How does a small antibody domain hold on to a patch of β-strands where greasy side chains, an acidic group and bare backbone sit side by side? Each asks for different chemistry, and every polar group that gives up water needs a new partner. That is the problem posed by this site on an HTH crp-type domain-containing protein from Comamonadaceae.

The target sequence: MLSPSNNLMIEKLSHEKYEKLASYFQLICLEAGQLIFRPHETIQFVFFPVSAIIAMQIDISDGSSADIVLIGKEGMVGSGVMGGNQNFSRAHVKFSGFAYKLPLEVFQSELAQDREFLKIWMASTRQMILQIAMPTVCSSKHSNEQQIIRWIMNTLDKTQGNVLQITHQEIADILGIRRESVTLAAGKLSHEGLIEVSRGQLSVLNRHMLEARACECYRVMNPAKKH

The starting nanobody: DVQLVESGGGVVQPGGSLRLSCVASGYTYGEYFMGWYRQAPGKEREKVAHISGGGRANYADSAKGRFTISRDESKNTVYLQMNSLRPEDTAAYYCRAIKIGSNLSYWGQGTLVTVSS

Folding the sequences together gives this model.
Amino acid sequence: MLSPSNNLMIEKLSHEKYEKLASYFQLICLEAGQLIFRPHETIQFVFFPVSAIIAMQIDISDGSSADIVLIGKEGMVGSGVMGGNQNFSRAHVKFSGFAYKLPLEVFQSELAQDREFLKIWMASTRQMILQIAMPTVCSSKHSNEQQIIRWIMNTLDKTQGNVLQITHQEIADILGIRRESVTLAAGKLSHEGLIEVSRGQLSVLNRHMLEARACECYRVMNPAKKH
Amino acid sequence: DVQLVESGGGVVQPGGSLRLSCVASGYTYGEYFMGWYRQAPGKEREKVAHISGGGRANYADSAKGRFTISRDESKNTVYLQMNSLRPEDTAAYYCRAIKIGSNLSYWGQGTLVTVSS
Repeated sequence: MLSPSNNLMIEKLSHEKYEKLASYFQLICLEAGQLIFRPHETIQFVFFPVSAIIAMQIDISDGSSADIVLIGKEGMVGSGVMGGNQNFSRAHVKFSGFAYKLPLEVFQSELAQDREFLKIWMASTRQMILQIAMPTVCSSKHSNEQQIIRWIMNTLDKTQGNVLQITHQEIADILGIRRESVTLAAGKLSHEGLIEVSRGQLSVLNRHMLEARACECYRVMNPAKKH
Repeated sequence: DVQLVESGGGVVQPGGSLRLSCVASGYTYGEYFMGWYRQAPGKEREKVAHISGGGRANYADSAKGRFTISRDESKNTVYLQMNSLRPEDTAAYYCRAIKIGSNLSYWGQGTLVTVSS
């Protein structure tokens, strides 16, 4: 059953606060490749993913874009406007699914007036900073295999199931490593029975064992999952 | 492979009604949301409506109040009831299955709707 509480930030709201906000949440269906907003665009809504995954991107002068962070059910999109209703990044849908949108003015009012809502938002912002920062550490300190496992586990945590529709080239682009290195590492993990690789698809066969192979960066990025 | 077969298109007078059907096969029902799209001659394909597995609908502005998307789980079928049709609704109508949590989607071959006096 779809509800705003399927988003982990909204789930943390007290029952009373949720009831107050419930009528403002609006379900939206998001398609992969869909643009959510452009850089510097004045936005009217913030977005809370449920099953969709949204990429925040920086536009490059040559017309390309680079993904800086993926936002799923653990977070929200659009809060970068806290300095004036504009975002410096592009947001687009990476994987299709659902989200709830909330009017920006309602979001801003709640942040200004409700200490617990502010605390939830601050915790989510801290998690986003970790999501942005830890790949840099990981790329300098950990093997290609560890970086691949971190990315797979982190991405699956944002949605449901154990299957990713992704190519080796796309993983290589995200991690800044050669496609051949992705293919080699994925082949090894597949041979060991941890994943299954097919054209444009990667399936995790043993999540527990794959997690046991993950580097510490994965755990730092996802402290709420443990313990 | 997912396959989608549309039916129910045809020629109708302005103000008339049509019901389009899209029968889906080769997939697990709850892993997709479904949509209807249309493409008029010389124009880009545009969204008409989406429907979730739980039956929640979302409509383009041009469809609100006149069209209703629905689904029948037992038949793996998605419907588009089109009322108060106008000549501007003349287009090829396409069904689409959009996989949740993925960048994959599948299109039907389309069904023609012509609204003319």

Every structure and every effect on binding described here comes from a prediction model, not a laboratory test. Residues are numbered sequentially along each chain, not by an antibody scheme.

At the start, the binder's Phe33 lies against target Cys29, Gly97 and Phe98. Its Tyr37, His50 and Arg96 surround target Glu31, and its CDR3 loop runs alongside target Ser96.

Does Gly54→Asn + Gly101→Arg affect how the nanobody binds the target?

Result: It seems to, as predicted binding weakens sharply. Binder Gly54, in CDR2, has no steady contact, while Gly101, in CDR3, makes a backbone hydrogen bond with target Ser96. With both replaced, the model cannot place the binder reliably. This step alone cannot separate the two substitutions, and neither is kept.

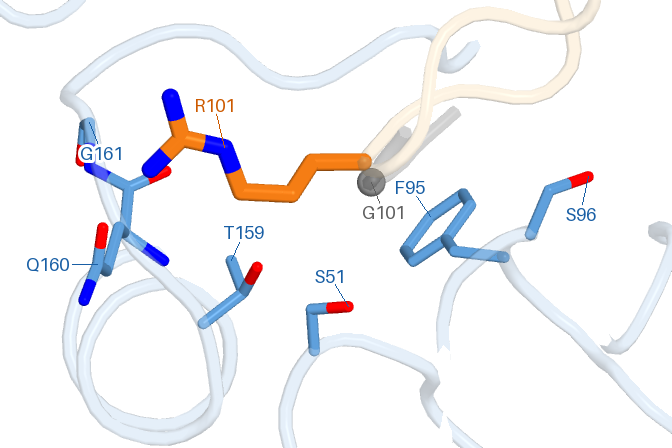
Gly101→Arg is overlaid on the earlier pose, with the old residue in gray, the new side chain in orange and target residues, including Phe95 and Ser96, in blue. In every panel, a dashed line is a polar contact in that particular model; the description keeps to bonds found in a majority of the models.

Is Phe33→Tyr + Ser52→Asp likely to make the binder stickier?

Result: No, likely less sticky. In CDR1, Tyr33 gains a hydrogen bond to the backbone of target Leu30 but loses contact with Gly97. Binder Asp52 touches target Phe98 as serine did, and binder Arg56 loses its bond to target Leu2. A charge beside a greasy ring may be costly, though either substitution could be responsible.

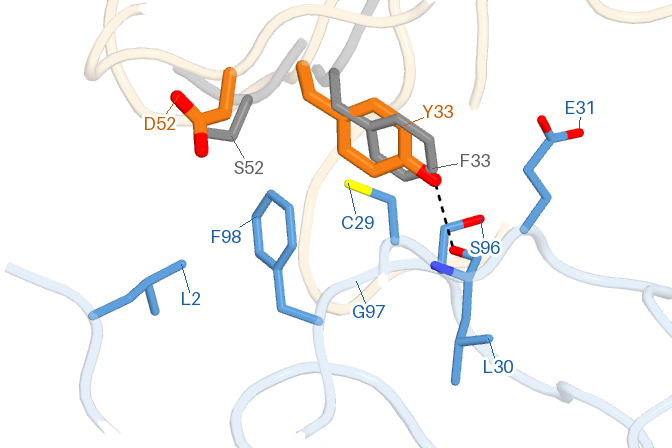
Phe33→Tyr + Ser52→Asp is shown with target Cys29, Leu30, Gly97 and Phe98.

Is binding lost with Ile98→Ser + Ser102→Asp?

Result: Yes, predicted binding declines steeply. Binder Ile98 originally rests against target Glu31, while binder Ser102 bonds to target Ser96 and touches Gln165. The variant has no dependable docked position. Lost packing and a new charge near the paired backbones are both plausible causes.

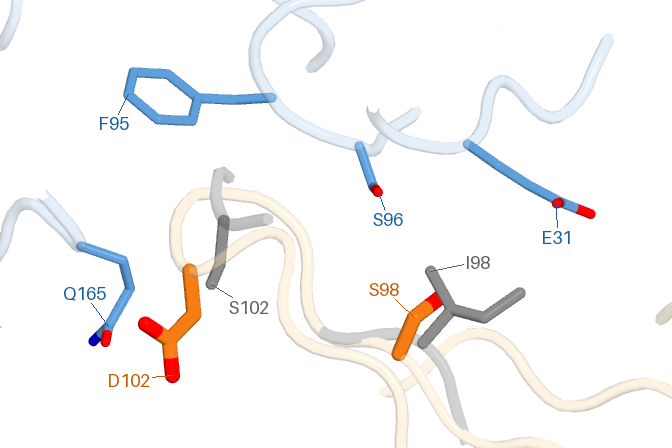
Ile98→Ser + Ser102→Asp is overlaid on the earlier pose near target Glu31, Ser96 and Gln165.

Is Gly101→Arg on its own bad news for binding?

Result: Yes, modelled binding suffers badly. Where glycine bonded to target Ser96, there is again no trustworthy pose, so this substitution is enough to account for the first step's outcome. Arginine probably needs more room than the site offers, or cannot adopt glycine's backbone shape.

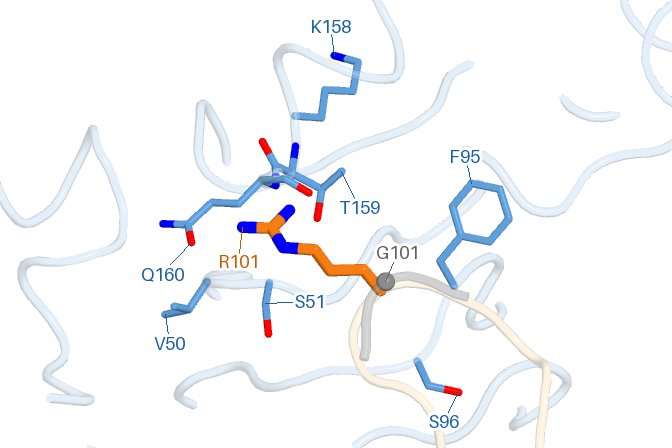
Gly101→Arg is overlaid on the earlier pose near target Ser51, Phe95, Ser96 and Thr159.

Does Ser52→Tyr change how well the binder holds on?

Result: It seems to, and predicted binding improves. Serine at this CDR2 position reached only target Phe98, whereas tyrosine also reaches Leu27 and Cys29. Covering more nonpolar surface apparently outweighs the loss of binder Arg56's hydrogen bond to target Leu2. This becomes the best design so far, and the next step builds on it.

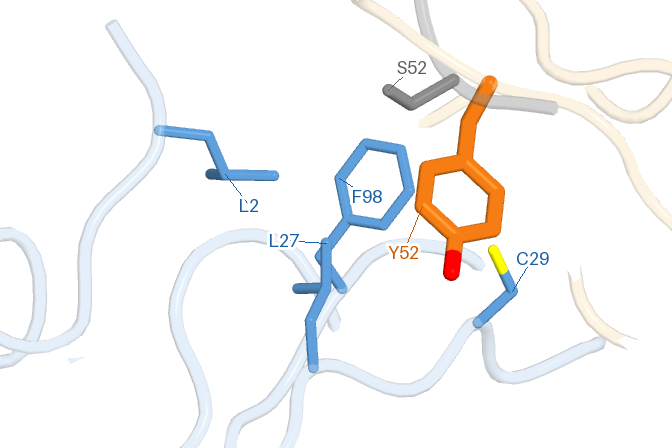
Ser52→Tyr is shown with target Leu27, Cys29 and Phe98.

Is Phe33→Ile + Ser102→Gly likely to give a stickier binder?

Result: No, likely far less sticky. The pair removes the ring lying on target Cys29, Gly97 and Phe98, and may loosen the stretch of CDR3 bonded to target Ser96. No convincing complex emerges, and the blame cannot be divided.

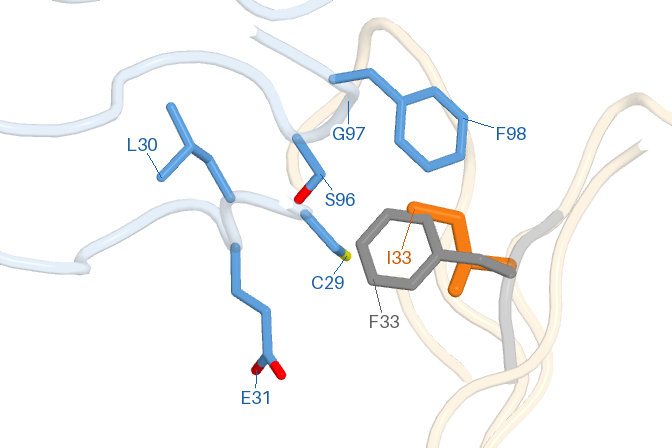
Phe33→Ile is shown with target Cys29, Gly97 and Phe98.

Does Tyr52→His + Arg56→Pro cost any binding?

Result: Yes, computed binding declines. The binder's smaller His52 keeps target Phe98 but no longer reaches Leu27 or Cys29, giving up the contacts tyrosine added. Binder Pro56 touches target Leu27 as arginine did, although its rigid backbone could also disturb CDR2.

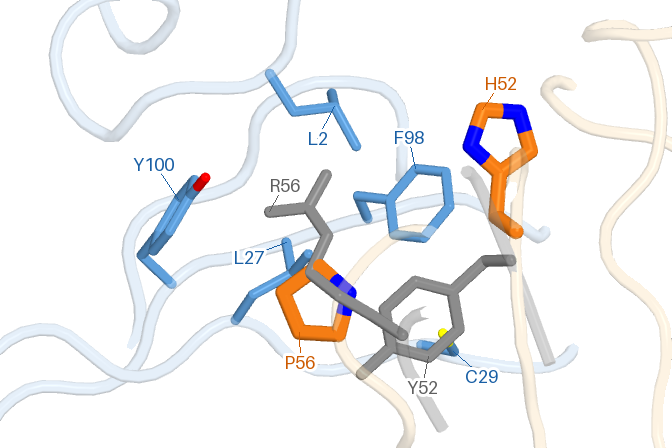
Tyr52→His + Arg56→Pro is shown with target Leu27, Cys29 and Phe98.

Does Arg56→Phe + Ile100→Met spell trouble for binding?

Result: Yes, binding is predicted to suffer. Binder Phe56 extends beyond target Leu27 to Cys29 and Phe98, and binder Met100 adds target Gly97 to its Phe98 contact. Meanwhile, binder Tyr52 loses target Leu27. The two rings may compete for one patch, but the contacts give no clear explanation. More greasy contact is not automatically better.

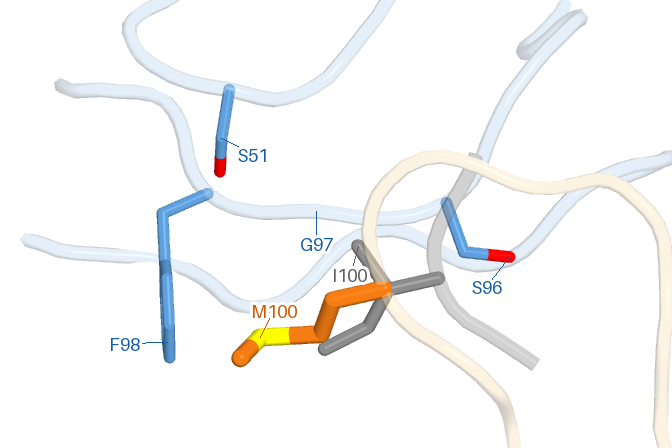
Ile100→Met is shown with target Ser96, Gly97 and Phe98.

Does Gly54→Asn alone make a difference to binding?

Result: It seems to, since predicted binding weakens. Neither residue touches the target steadily, so contacts do not explain the drop. Glycine may simply suit the bend of CDR2 better.

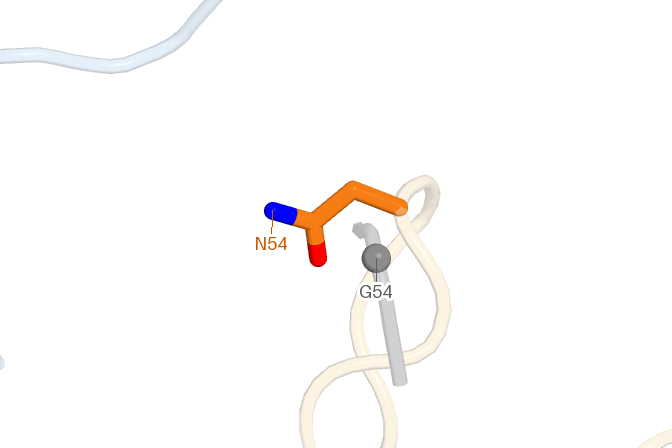
Gly54→Asn is shown with no target residue close enough to draw.

Should we expect a stickier binder from Gly55→Ile + Asn58→Asp?

Result: Yes, likely stickier. Two CDR2 positions that had no steady contact now join in: Ile55 leans on target Leu27, and Asp58 hydrogen-bonds to the backbone of target Cys29. In exchange, binder Tyr52 gives up both of those target residues, and binder Arg56 leaves Leu27. Either substitution could be driving the gain, and both join Tyr52 in the best design so far.

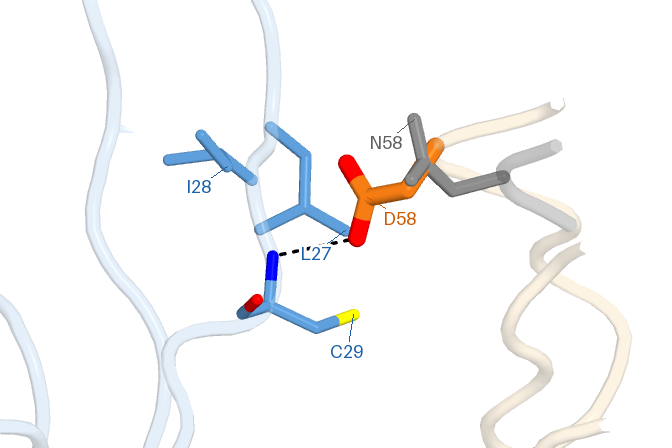
Asn58→Asp is shown with target Leu27, Ile28 and Cys29.

Is binding lost with Lys99→Tyr?

Result: Yes, it falls a long way in the model. Both side chains at this CDR3 position only graze target Ser96, so the effect looks indirect. Binder Asp58 and His50 lose their contacts with target Cys29, and binder Phe33 slips off target Gly97. New contacts elsewhere, including a hydrogen bond from binder Asn103 to target Glu170, apparently do not compensate.

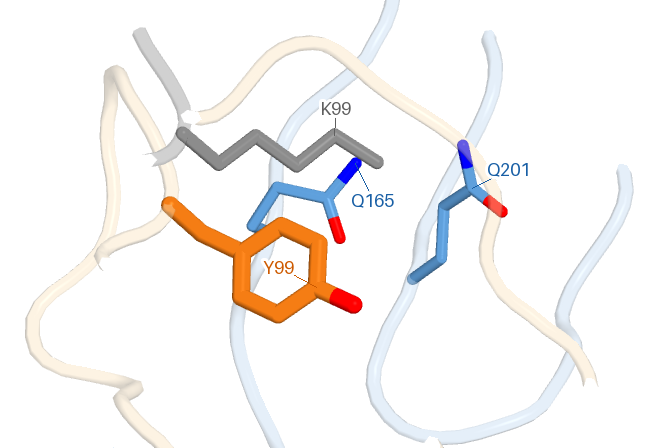
Lys99→Tyr is shown with target Gln165 and Gln201.

Is Tyr52→Phe + Leu104→Pro bad news for the complex?

Result: Yes, predicted binding suffers greatly. Binder Phe52 still meets target Phe98, and binder Pro104 still meets target Gln165. The losses appear at target Glu31, which parts from the binder's His50 and stops packing against its Tyr37. Proline might reshape CDR3 and shift the binder, but the missing hydroxyl cannot be ruled out.

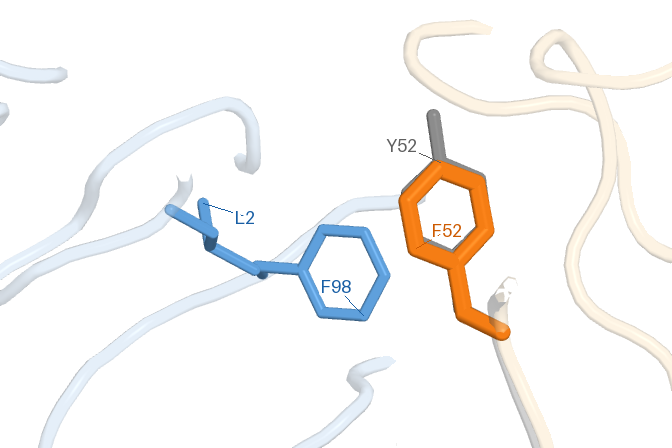
Tyr52→Phe is shown with target Leu2 and Phe98.

Does Phe33→Glu alter the binder's grip?

Result: It seems to, with much weaker binding predicted. A carboxylate replaces the ring that covered target Cys29, Gly97 and Phe98, and the model finds no pose it trusts. This largely nonpolar patch probably offers a charge little in return for shedding water. Tyrosine and isoleucine also fared worse here, though each came with a second substitution.

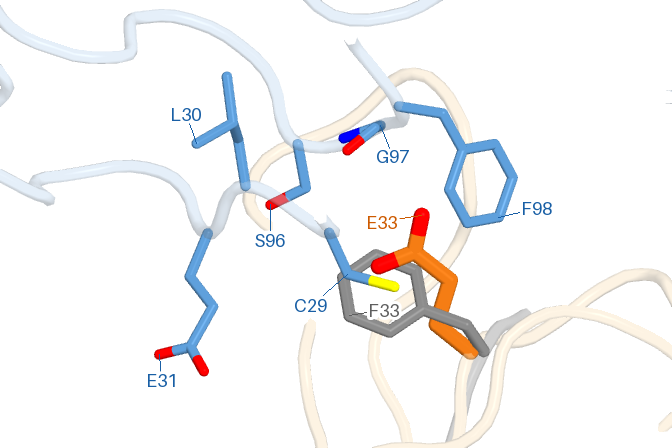
Phe33→Glu is overlaid on the earlier pose near target Cys29, Gly97 and Phe98.

Is Arg96→Tyr likely to make the binder stickier?

Result: No, likely much less sticky. Arginine at the base of CDR3 forms a salt bridge with target Glu31, which tyrosine hardly reaches. Binder Tyr37 loses its hold on Glu31 too. The binder's framework Lys47 forms a replacement salt bridge without rescuing the design, suggesting that the placement of the charge matters.

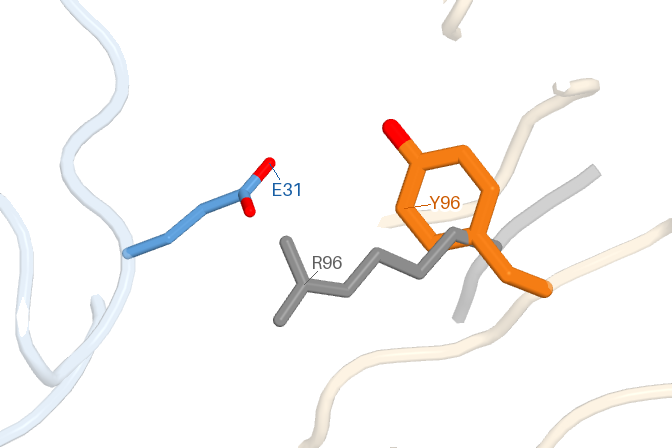
Arg96→Tyr is shown with target Glu31.

Does the binder lose ground with Asp58→Ser?

Result: Yes, predicted binding declines. The shorter serine drops the hydrogen bond to the backbone of target Cys29. Binder His50 also loses Cys29, and binder Phe33 loses target Gly97. Because the binder's Ile55 is unchanged, this supports a contribution from Asp58 itself, at least relative to serine.

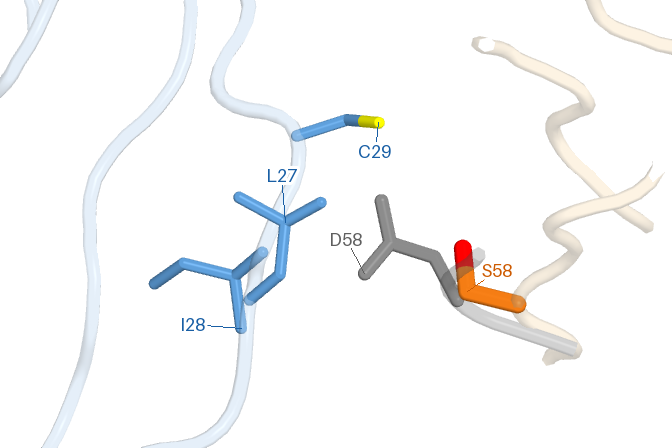
Asp58→Ser is shown with target Leu27, Ile28 and Cys29.

Is Ser102→Leu + Asn103→Gly bad news for binding?

Result: Yes, computed binding suffers severely. Binder Leu102 settles against target Phe95, Gln165 and Ile166, but serine's hydrogen bonds to target Ser96 are gone. Binder Gly103 loses most of asparagine's glancing contacts, and binder His50 stops packing against target Glu31. Greasy contact seems a poor trade for backbone pairing, though glycine's flexibility may also contribute.

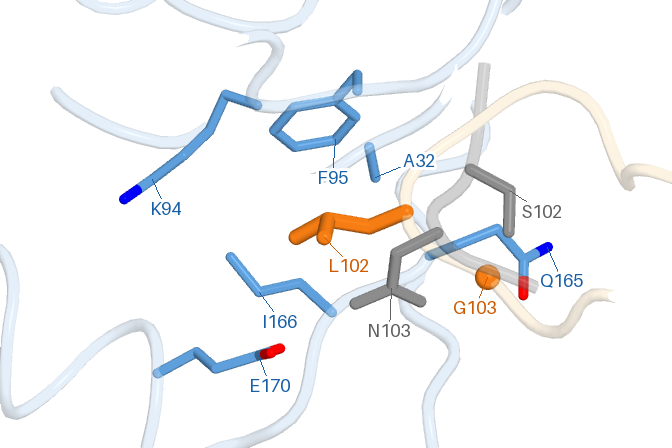
Ser102→Leu + Asn103→Gly is shown with target Phe95, Gln165 and Ile166.

The best design overall carries Ser52→Tyr + Gly55→Ile + Asn58→Asp. Its interface is modelled with confidence, and it is predicted to bind far better than the starting nanobody.

Its sequence: DVQLVESGGGVVQPGGSLRLSCVASGYTYGEYFMGWYRQAPGKEREKVAHIYGGIRADYADSAKGRFTISRDESKNTVYLQMNSLRPEDTAAYYCRAIKIGSNLSYWGQGTLVTVSS

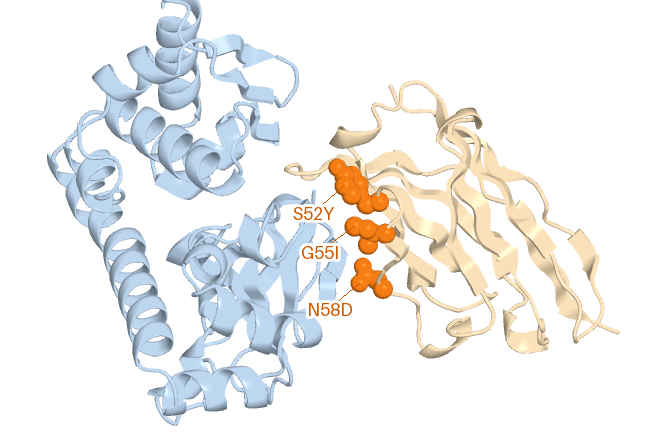
The final complex is shown with the target in pale blue, the binder in pale orange and the side chains from Ser52→Tyr + Gly55→Ile + Asn58→Asp as orange spheres.

So what does this target want? Over its Leu27, Cys29 and Phe98 patch, the predictions favor aromatic and branched nonpolar side chains: the binder's Phe33, Tyr52, Ile55 and Ile100. Beside that patch, they favor a hydrogen-bond acceptor that reaches the backbone of target Cys29, as binder Asp58 does. Target Glu31 is best served by the binder's positive Arg96, with Tyr37 and His50 supplying hydrogen bonds and Ile98 packing alongside. The binder's small Gly101 and Ser102 pair their backbone with target Ser96.

The predictions argue against a negative charge at binder position 33, bulk at 101, losing the arginine at 96, and swapping backbone hydrogen bonds for extra grease. They also favor leaving binder Gly54 and Lys99 alone, despite how little either touches the target. Both gains come from extending CDR2's contacts, while every step that alters CDR3 fares worse.